Interviewer: The target is a YhcH/YjgK/YiaL family protein from Bacillota: MIIGNLLNIKEEIGLYPSGIQAGLKFLLETDLFSLSLGEHEIQGKQIYAKITEYETEPKEQRRPESHEKYIDIQYICSGEEMITSAPIAGIGEIDEDCLRERDILFYKNVAAETQVILTQGMFAVFFPWDVHRANCNASEQPNKIKKILLKISMDVLNS

The starting nanobody is: EVQLVESGGGLVQPGGSLRLSCAASGRTLEYYTVGWFRQAPGQEREFVALITGLLDLTDYSDSAKGRFTISRDNAKNTVYLQMNSLKPEDTGVYFCAARFVADISRIYWGQGTQVTVSS

Structure prediction before any mutation:
Amino acid sequence: MIIGNLLNIKEEIGLYPSGIQAGLKFLLETDLFSLSLGEHEIQGKQIYAKITEYETEPKEQRRPESHEKYIDIQYICSGEEMITSAPIAGIGEIDEDCLRERDILFYKNVAAETQVILTQGMFAVFFPWDVHRANCNASEQPNKIKKILLKISMDVLNS
Amino acid sequence: EVQLVESGGGLVQPGGSLRLSCAASGRTLEYYTVGWFRQAPGQEREFVALITGLLDLTDYSDSAKGRFTISRDNAKNTVYLQMNSLKPEDTGVYFCAARFVADISRIYWGQGTQVTVSS
């Protein structure tokens, strides 16, 4: 898991692999009128974005998950969201295998999760070895979130 | 909180050049993605060019590519659109717009500057 802020991109962009750089540059280049919800291709199906709005939920209602084909970059446009992460190594028990259909593994229970609060301009990078929960309440109350989820294929990570 | 004022419009012959300026006050444009848009009478406003905040990445419409150049001068807090090889179809009111890189929901607009390309 990597946590960053788009406001630091001048200093930090060179630290990322080229596939992740392409995703982060899209956040800077987003069309001034192109704010529609839904999917947007950046580089075909190899790099694409999902723009969504939702309310956060209690952490206990969020399923821990991982992906094998794609890296997630979760970018907060507005609102406050808690996310969690734990390394896949040492997590023993798969709850549901949806890799073939949806590129998702769900896990039963994950101990010792790192918790991070994301606010406007912050992003989290989840690799295939990062088990994570998104959309968690950062406080006692639900929060309205606008998010850009970038999907970066592992095939183009370093291309 | 950012206020934008366009200038540099006017009458020019086909094949001529103009440089538009988008000067900002209130906030430094370094952290803003700035775009130029144009609107001809009876037409919808169309994208022309943008320059991103922070990294100064540029993008152009198909009609602008190869003829127009967007640039930024942070010392003057100004974004420029250099327009070369102007055609009658480039005629319209040109607007600059700015978006803080971390906030894709707020767009600030200038008042517009008229560009007329005719014999």

Designer: Every structure and outcome here is a computed prediction, not a laboratory measurement.

Interviewer: Numbering each chain sequentially, what happens with the binder swaps L57Y and A102W?

Designer: Leu57 in CDR2 rests against target Lys25, and the backbone of Ala102 in CDR3 hydrogen-bonds to target Tyr75. The design ranks far worse than its parent, the starting nanobody. No reliable complex emerges. Either ring might crowd the interface, but their effects can't be separated.

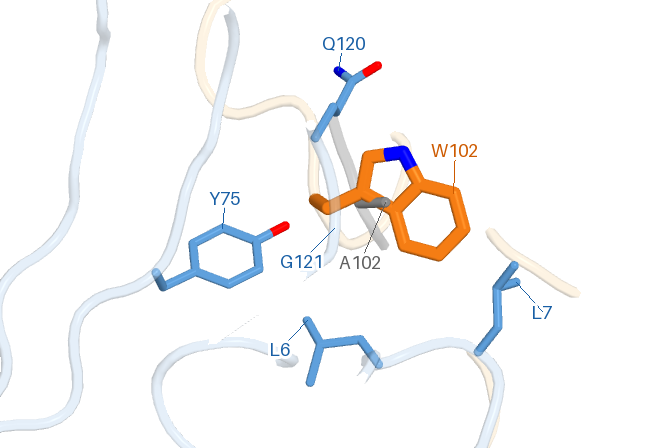
The A102W swap near target Leu6, Leu7, Tyr75, Gln120 and Gly121, with the old side chain gray, the new one orange and target residues blue. Dashes in these pictures mark polar contacts in a single prediction; the text counts only contacts that most of the models share.

Interviewer: What about L55D?

Designer: Leu55 in CDR2 lies against target Ile9, Lys10 and Leu28. Computed binding goes down sharply, and the binder's placement becomes uncertain. Burying a carboxylate beside those nonpolar side chains probably costs more than the nearby lysine repays.

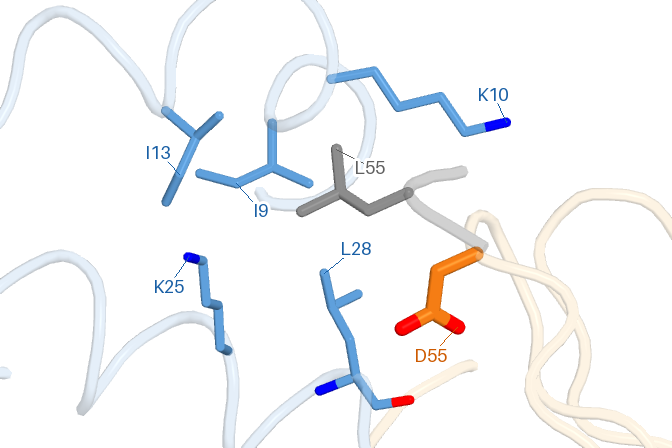
L55D among target Ile9, Lys10, Ile13, Lys25 and Leu28.

Interviewer: And A97S, at the base of CDR3?

Designer: Ala97 only grazes target Leu32. The swap is predicted to be severely damaging, leaving no dependable binding arrangement. So slight a contact doesn't explain that.

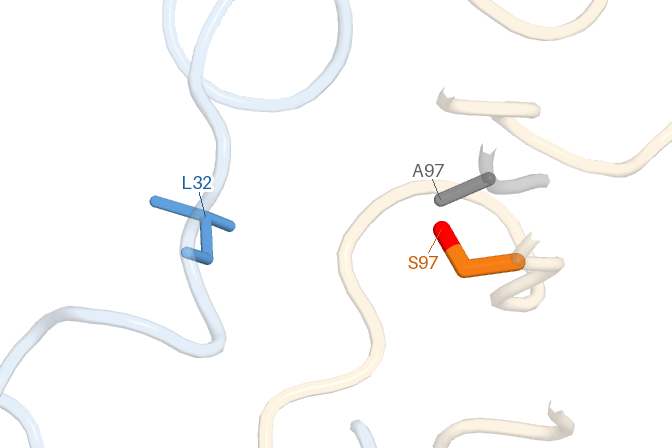
A97S beside target Leu32.

Interviewer: How do Y31D and V101P fare together?

Designer: Tyr31 in CDR1 brushes target Leu7, and Val101 in CDR3 sits against target Leu28. The pair underperforms the parent in silico. Asp31 makes no lasting contact, while Pro101 still meets Leu28. Binder Ala102 trades its hydrogen bond to target Tyr75 for one to the target's Leu27 backbone, and packs against both residues. Binder Glu30 loses its salt bridge to target Lys10, and binder Arg99 its bond to the Leu28 backbone. Those polar losses may outweigh the gains.

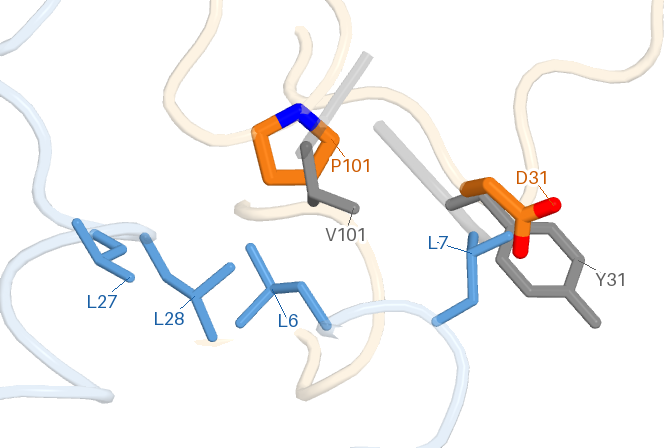
V101P and Y31D with target Leu6, Leu7, Leu27 and Leu28.

Interviewer: What comes of T52W with D103L?

Designer: Thr52 in CDR2 nestles against target Leu28 and Glu29, while Asp103 in CDR3 just reaches target Gln120. This is expected to be a far weaker binder, and it has no trustworthy pose. Tryptophan may be too large, or CDR3 may need its aspartate.

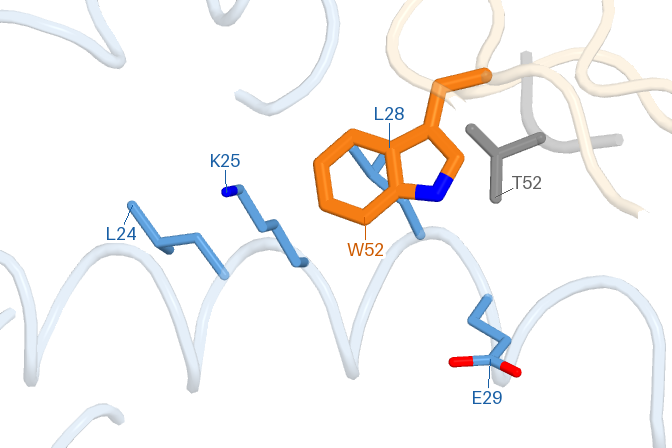
T52W near target Leu24, Lys25, Leu28 and Glu29.

Interviewer: And L50V with V101A?

Designer: Leu50 in CDR2 lightly touches target Glu29, and Val101 leans on target Leu28. The design ranks far below the parent, with no clear docking position. Both side chains shrink, so lost packing is a plausible cause.

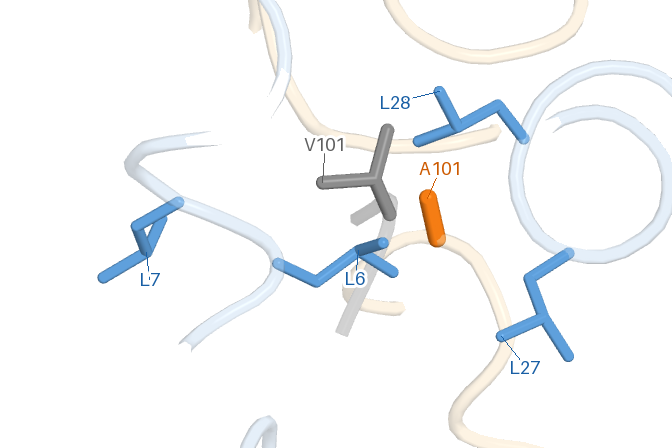
V101A with target Leu6, Leu7, Leu27 and Leu28.

Interviewer: What does L55R do?

Designer: It replaces the leucine lying against target Ile9, Lys10 and Leu28. Computed binding drops steeply, and no convincing complex forms. Since both charges fare badly, this site probably needs a nonpolar side chain.

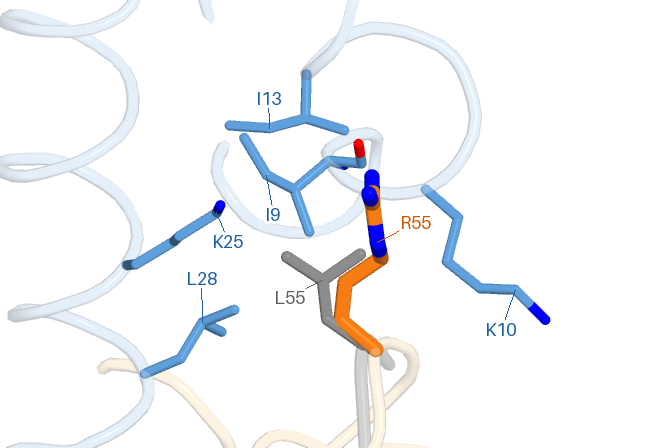
L55R laid onto the parent's pose, near target Ile9, Lys10, Ile13, Lys25 and Leu28.

Interviewer: How about T52I plus L57K?

Designer: Thr52 contacts target Leu28 and Glu29, and Leu57 contacts Lys25 on the same helix. The combination is predicted to be highly damaging. The pose is unresolved, though isoleucine's extra bulk or missing hydroxyl could matter, as could the new charge.

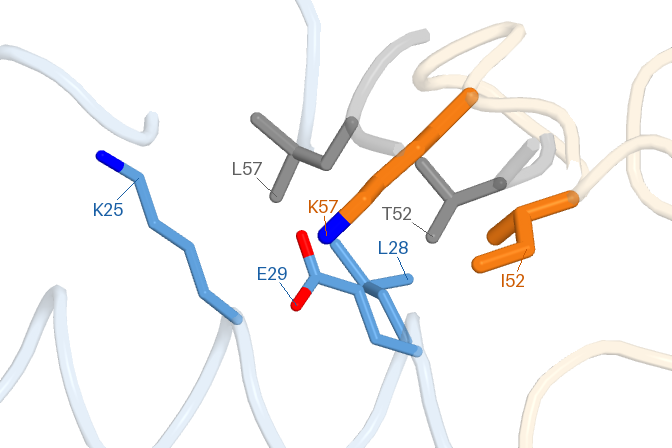
T52I and L57K beside target Lys25, Leu28 and Glu29.

Interviewer: And G53S?

Designer: Gly53 in CDR2 skims target Leu28. The design ranks worse than the parent. Serine touches Leu28 just as lightly, while binder Val101 gains target Leu6 and binder Ala102 loses its hydrogen bond to target Tyr75. The hydroxyl finds no evident partner and may shift how the loops sit.

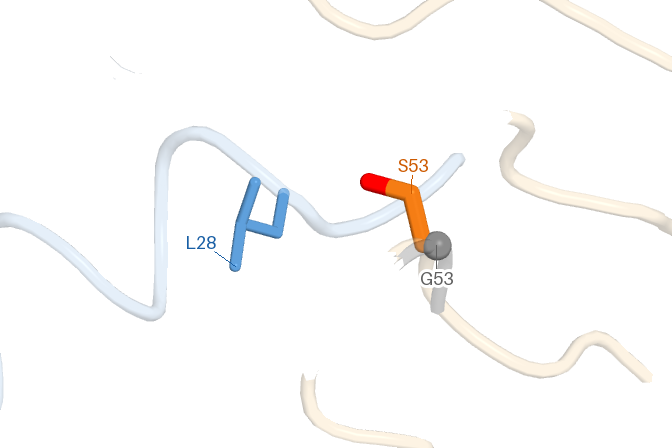
G53S next to target Leu28.

Interviewer: What happens with L54G and I104F?

Designer: Leu54 in CDR2 covers target Leu7, Ile9 and Lys10, and Ile104 in CDR3 meets target Leu35, Cys77 and Ile148. Computed binding goes down. Phe104 keeps Cys77 and Ile148 and reaches target Thr30, Leu32 and Tyr75, but Gly54 hardly touches Ile9 and Lys10. Removing the leucine may cost more than the ring adds.

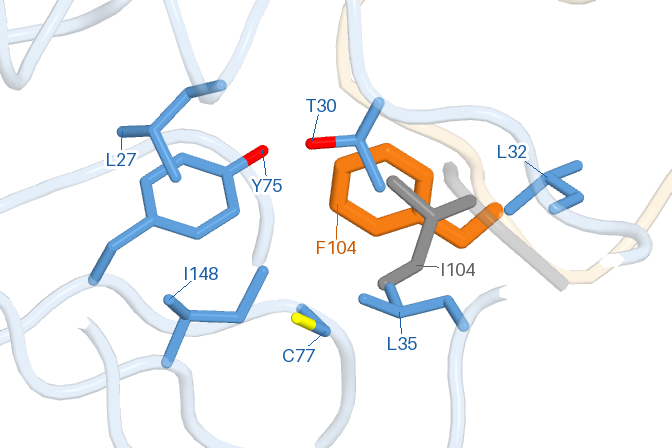
I104F among target Leu27, Thr30, Leu32, Leu35, Tyr75, Cys77 and Ile148.

Interviewer: And L50M with L55F?

Designer: Leu50 grazes target Glu29, while Leu55 occupies the patch of target Ile9, Lys10 and Leu28. The pair underperforms badly in silico and yields no settled pose. Shape may matter at position 55 as well as hydrophobicity, although methionine could also be responsible.

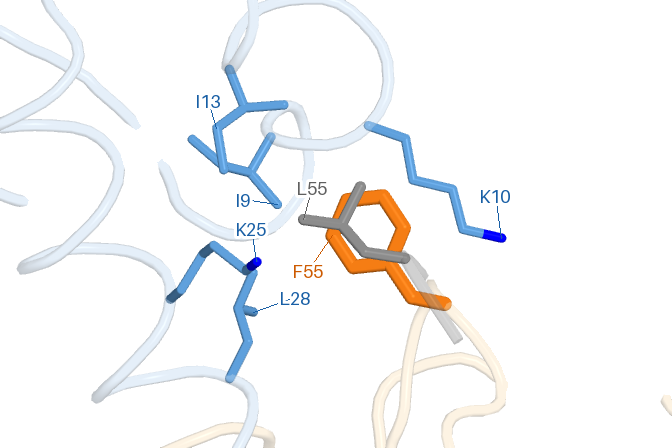
L55F among target Ile9, Lys10, Ile13, Lys25 and Leu28.

Interviewer: What about G53V and A102N?

Designer: Gly53 lightly contacts target Leu28, and Ala102 bonds through its backbone to target Tyr75. The result is expected to be a weaker binder. Val53 packs against Leu28, and Asn102 meets target Gly121 while its backbone bonds to target Gln120. Target Phe33 exchanges binder Phe37 for Phe47 and Leu50. Binder Leu54 loses target Leu7, and binder Val101 loses Leu28, suggesting that the added bulk shifts the overall fit.

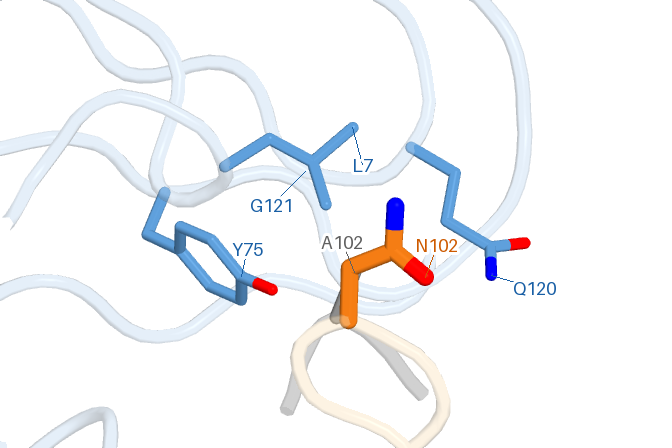
A102N near target Leu7, Tyr75, Gln120 and Gly121.

Interviewer: How does D103F do?

Designer: Asp103 has only a glancing contact with target Gln120. The design ranks far worse and cannot be placed reliably. The contacts don't explain it, but both hydrophobic replacements appear in poor designs, so aspartate may support the loop's shape or solvation.

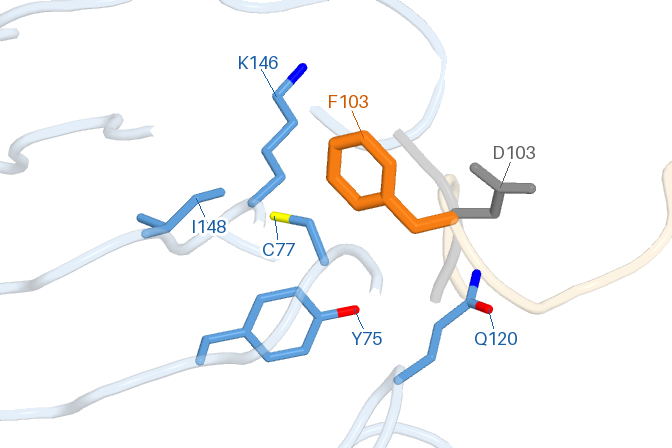
D103F with target Tyr75, Cys77, Gln120, Lys146 and Ile148.

Interviewer: And L57K by itself?

Designer: Leu57 rests on target Lys25. The swap is predicted to be damaging. Lys57 keeps that contact and adds a salt bridge to target Glu29, while binder Trp109 loses target Phe33. An exposed salt bridge often gains little over contact with water, which may apply here. The drop was larger with T52I included, implicating that swap too.

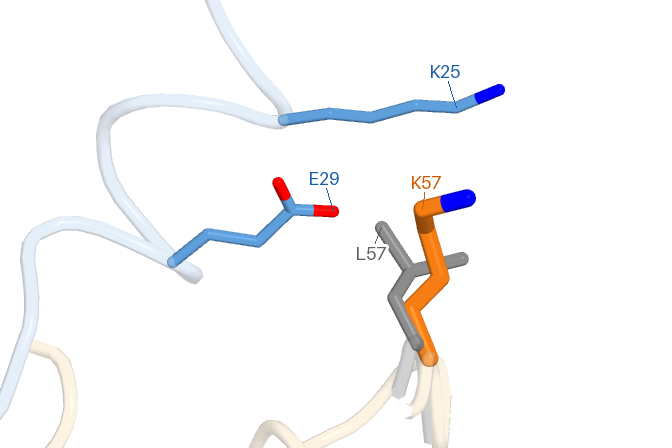
L57K beside target Lys25 and Glu29.

Interviewer: What comes of L50F with F100Y?

Designer: Leu50 just reaches target Glu29, and Phe100 in CDR3 lies on target Leu7. This design outperforms the parent in silico, so both swaps are carried forward. Phe50 now packs against Glu29 and Tyr100 keeps Leu7, though binder Ile104 and Ile107 lose target Leu35 and Leu32, respectively. The ring at 50 may fill a gap that leucine leaves open, but neither swap is isolated.

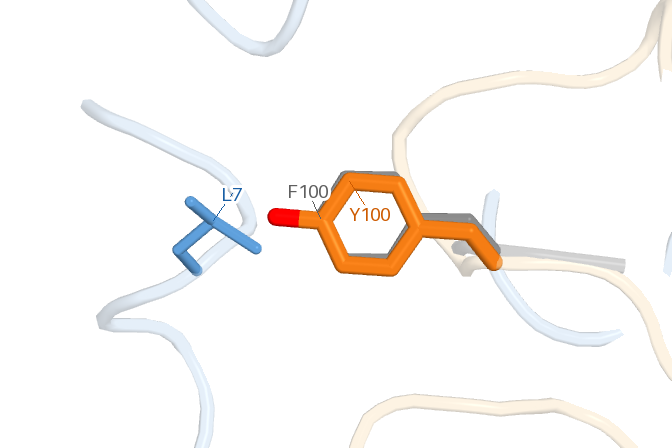
F100Y next to target Leu7.

Interviewer: On that parent, what about G53A and I104H?

Designer: Gly53 skims target Leu28, and Ile104 now sits against target Cys77 and Lys146. Computed binding goes up, making this the new parent. Ala53 still only brushes Leu28, while His104 hydrogen-bonds to target Tyr75 and packs against it and Cys77. Binder Val101 moves from target Leu28 to Leu6, and binder Ile107 regains target Leu32. Histidine may suit this spot by combining a flat ring with a polar group, although alanine could contribute.

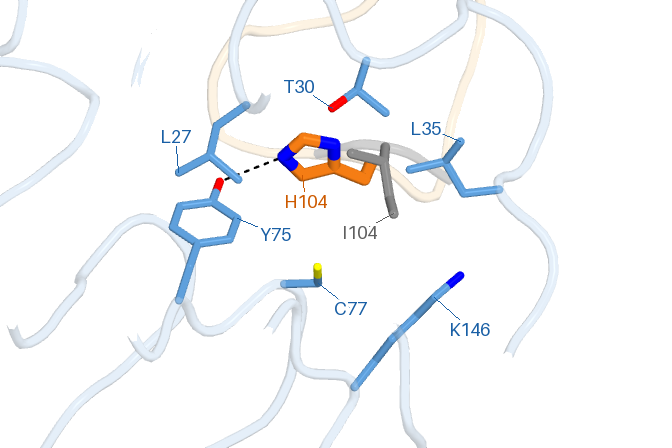
I104H among target Leu27, Thr30, Leu35, Tyr75, Cys77 and Lys146.

Interviewer: And S105G?

Designer: Ser105 in CDR3 has no consistent contact with the target. The swap is predicted to be advantageous and is kept. Glycine makes no steady contact either, but binder Thr33 now hydrogen-bonds to target Asp31 instead of the Leu28 backbone, and binder Leu57 reaches target Glu29. Binder Arg99 loses its bonds to the target backbone at Leu27 and Leu28. Glycine's backbone freedom may let the loop settle differently.

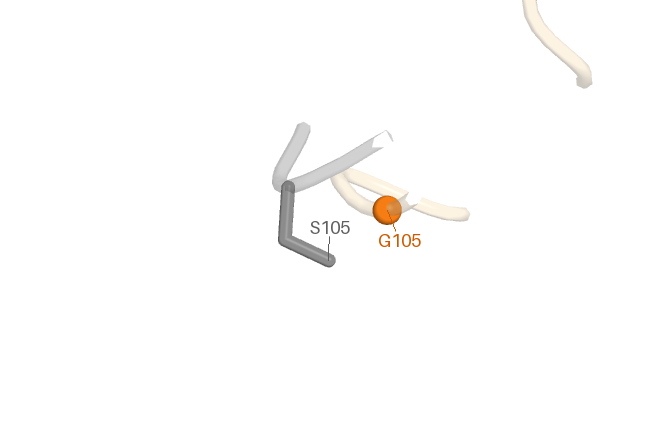
S105G, with no target residue close enough to be drawn.

Interviewer: Which design is best overall?

Designer: The one combining L50F, G53A, F100Y, I104H and S105G. It ranks far better than the start, and its interface is confidently predicted: EVQLVESGGGLVQPGGSLRLSCAASGRTLEYYTVGWFRQAPGQEREFVAFITALLDLTDYSDSAKGRFTISRDNAKNTVYLQMNSLKPEDTGVYFCAARYVADHGRIYWGQGTQVTVSS

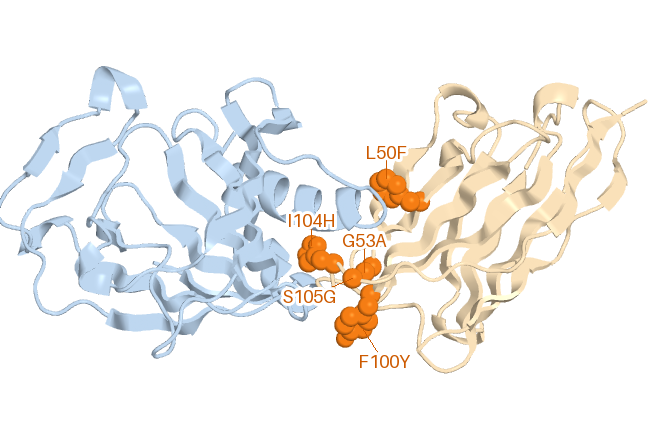
The final complex, with the target pale blue, the binder pale orange and side chains that differ from the start as orange spheres.

Interviewer: So what does this target want from a binder?

Designer: The predictions favor leucines at binder positions 54 and 55, covering target Leu7, Ile9, Ile13 and Leu28. Along the target helix bearing Lys25 and Glu29, they favor a compact Thr52, a nonpolar Leu57 and an aromatic Phe50, which also joins binder Phe47 against target Phe33. In CDR3, Tyr100 covers target Leu7, Val101 and Ala102 meet target Leu6, and Ile107 meets target Leu32.

The favored polar contacts pair binder Glu30 with target Lys10, binder Thr33 and Arg99 with target Asp31, and binder His104 with target Tyr75. Position 53 does best small and nonpolar, and 105 as glycine, though the gains at 50, 53, 100 and 104 come only from paired swaps.

The predictions disfavor charge at 55, lysine at 57, serine at 53 or 97, and hydrophobic replacements for Asp103. With less certainty, they also argue against enlarging 52 or 102, or stripping the side chain from 54.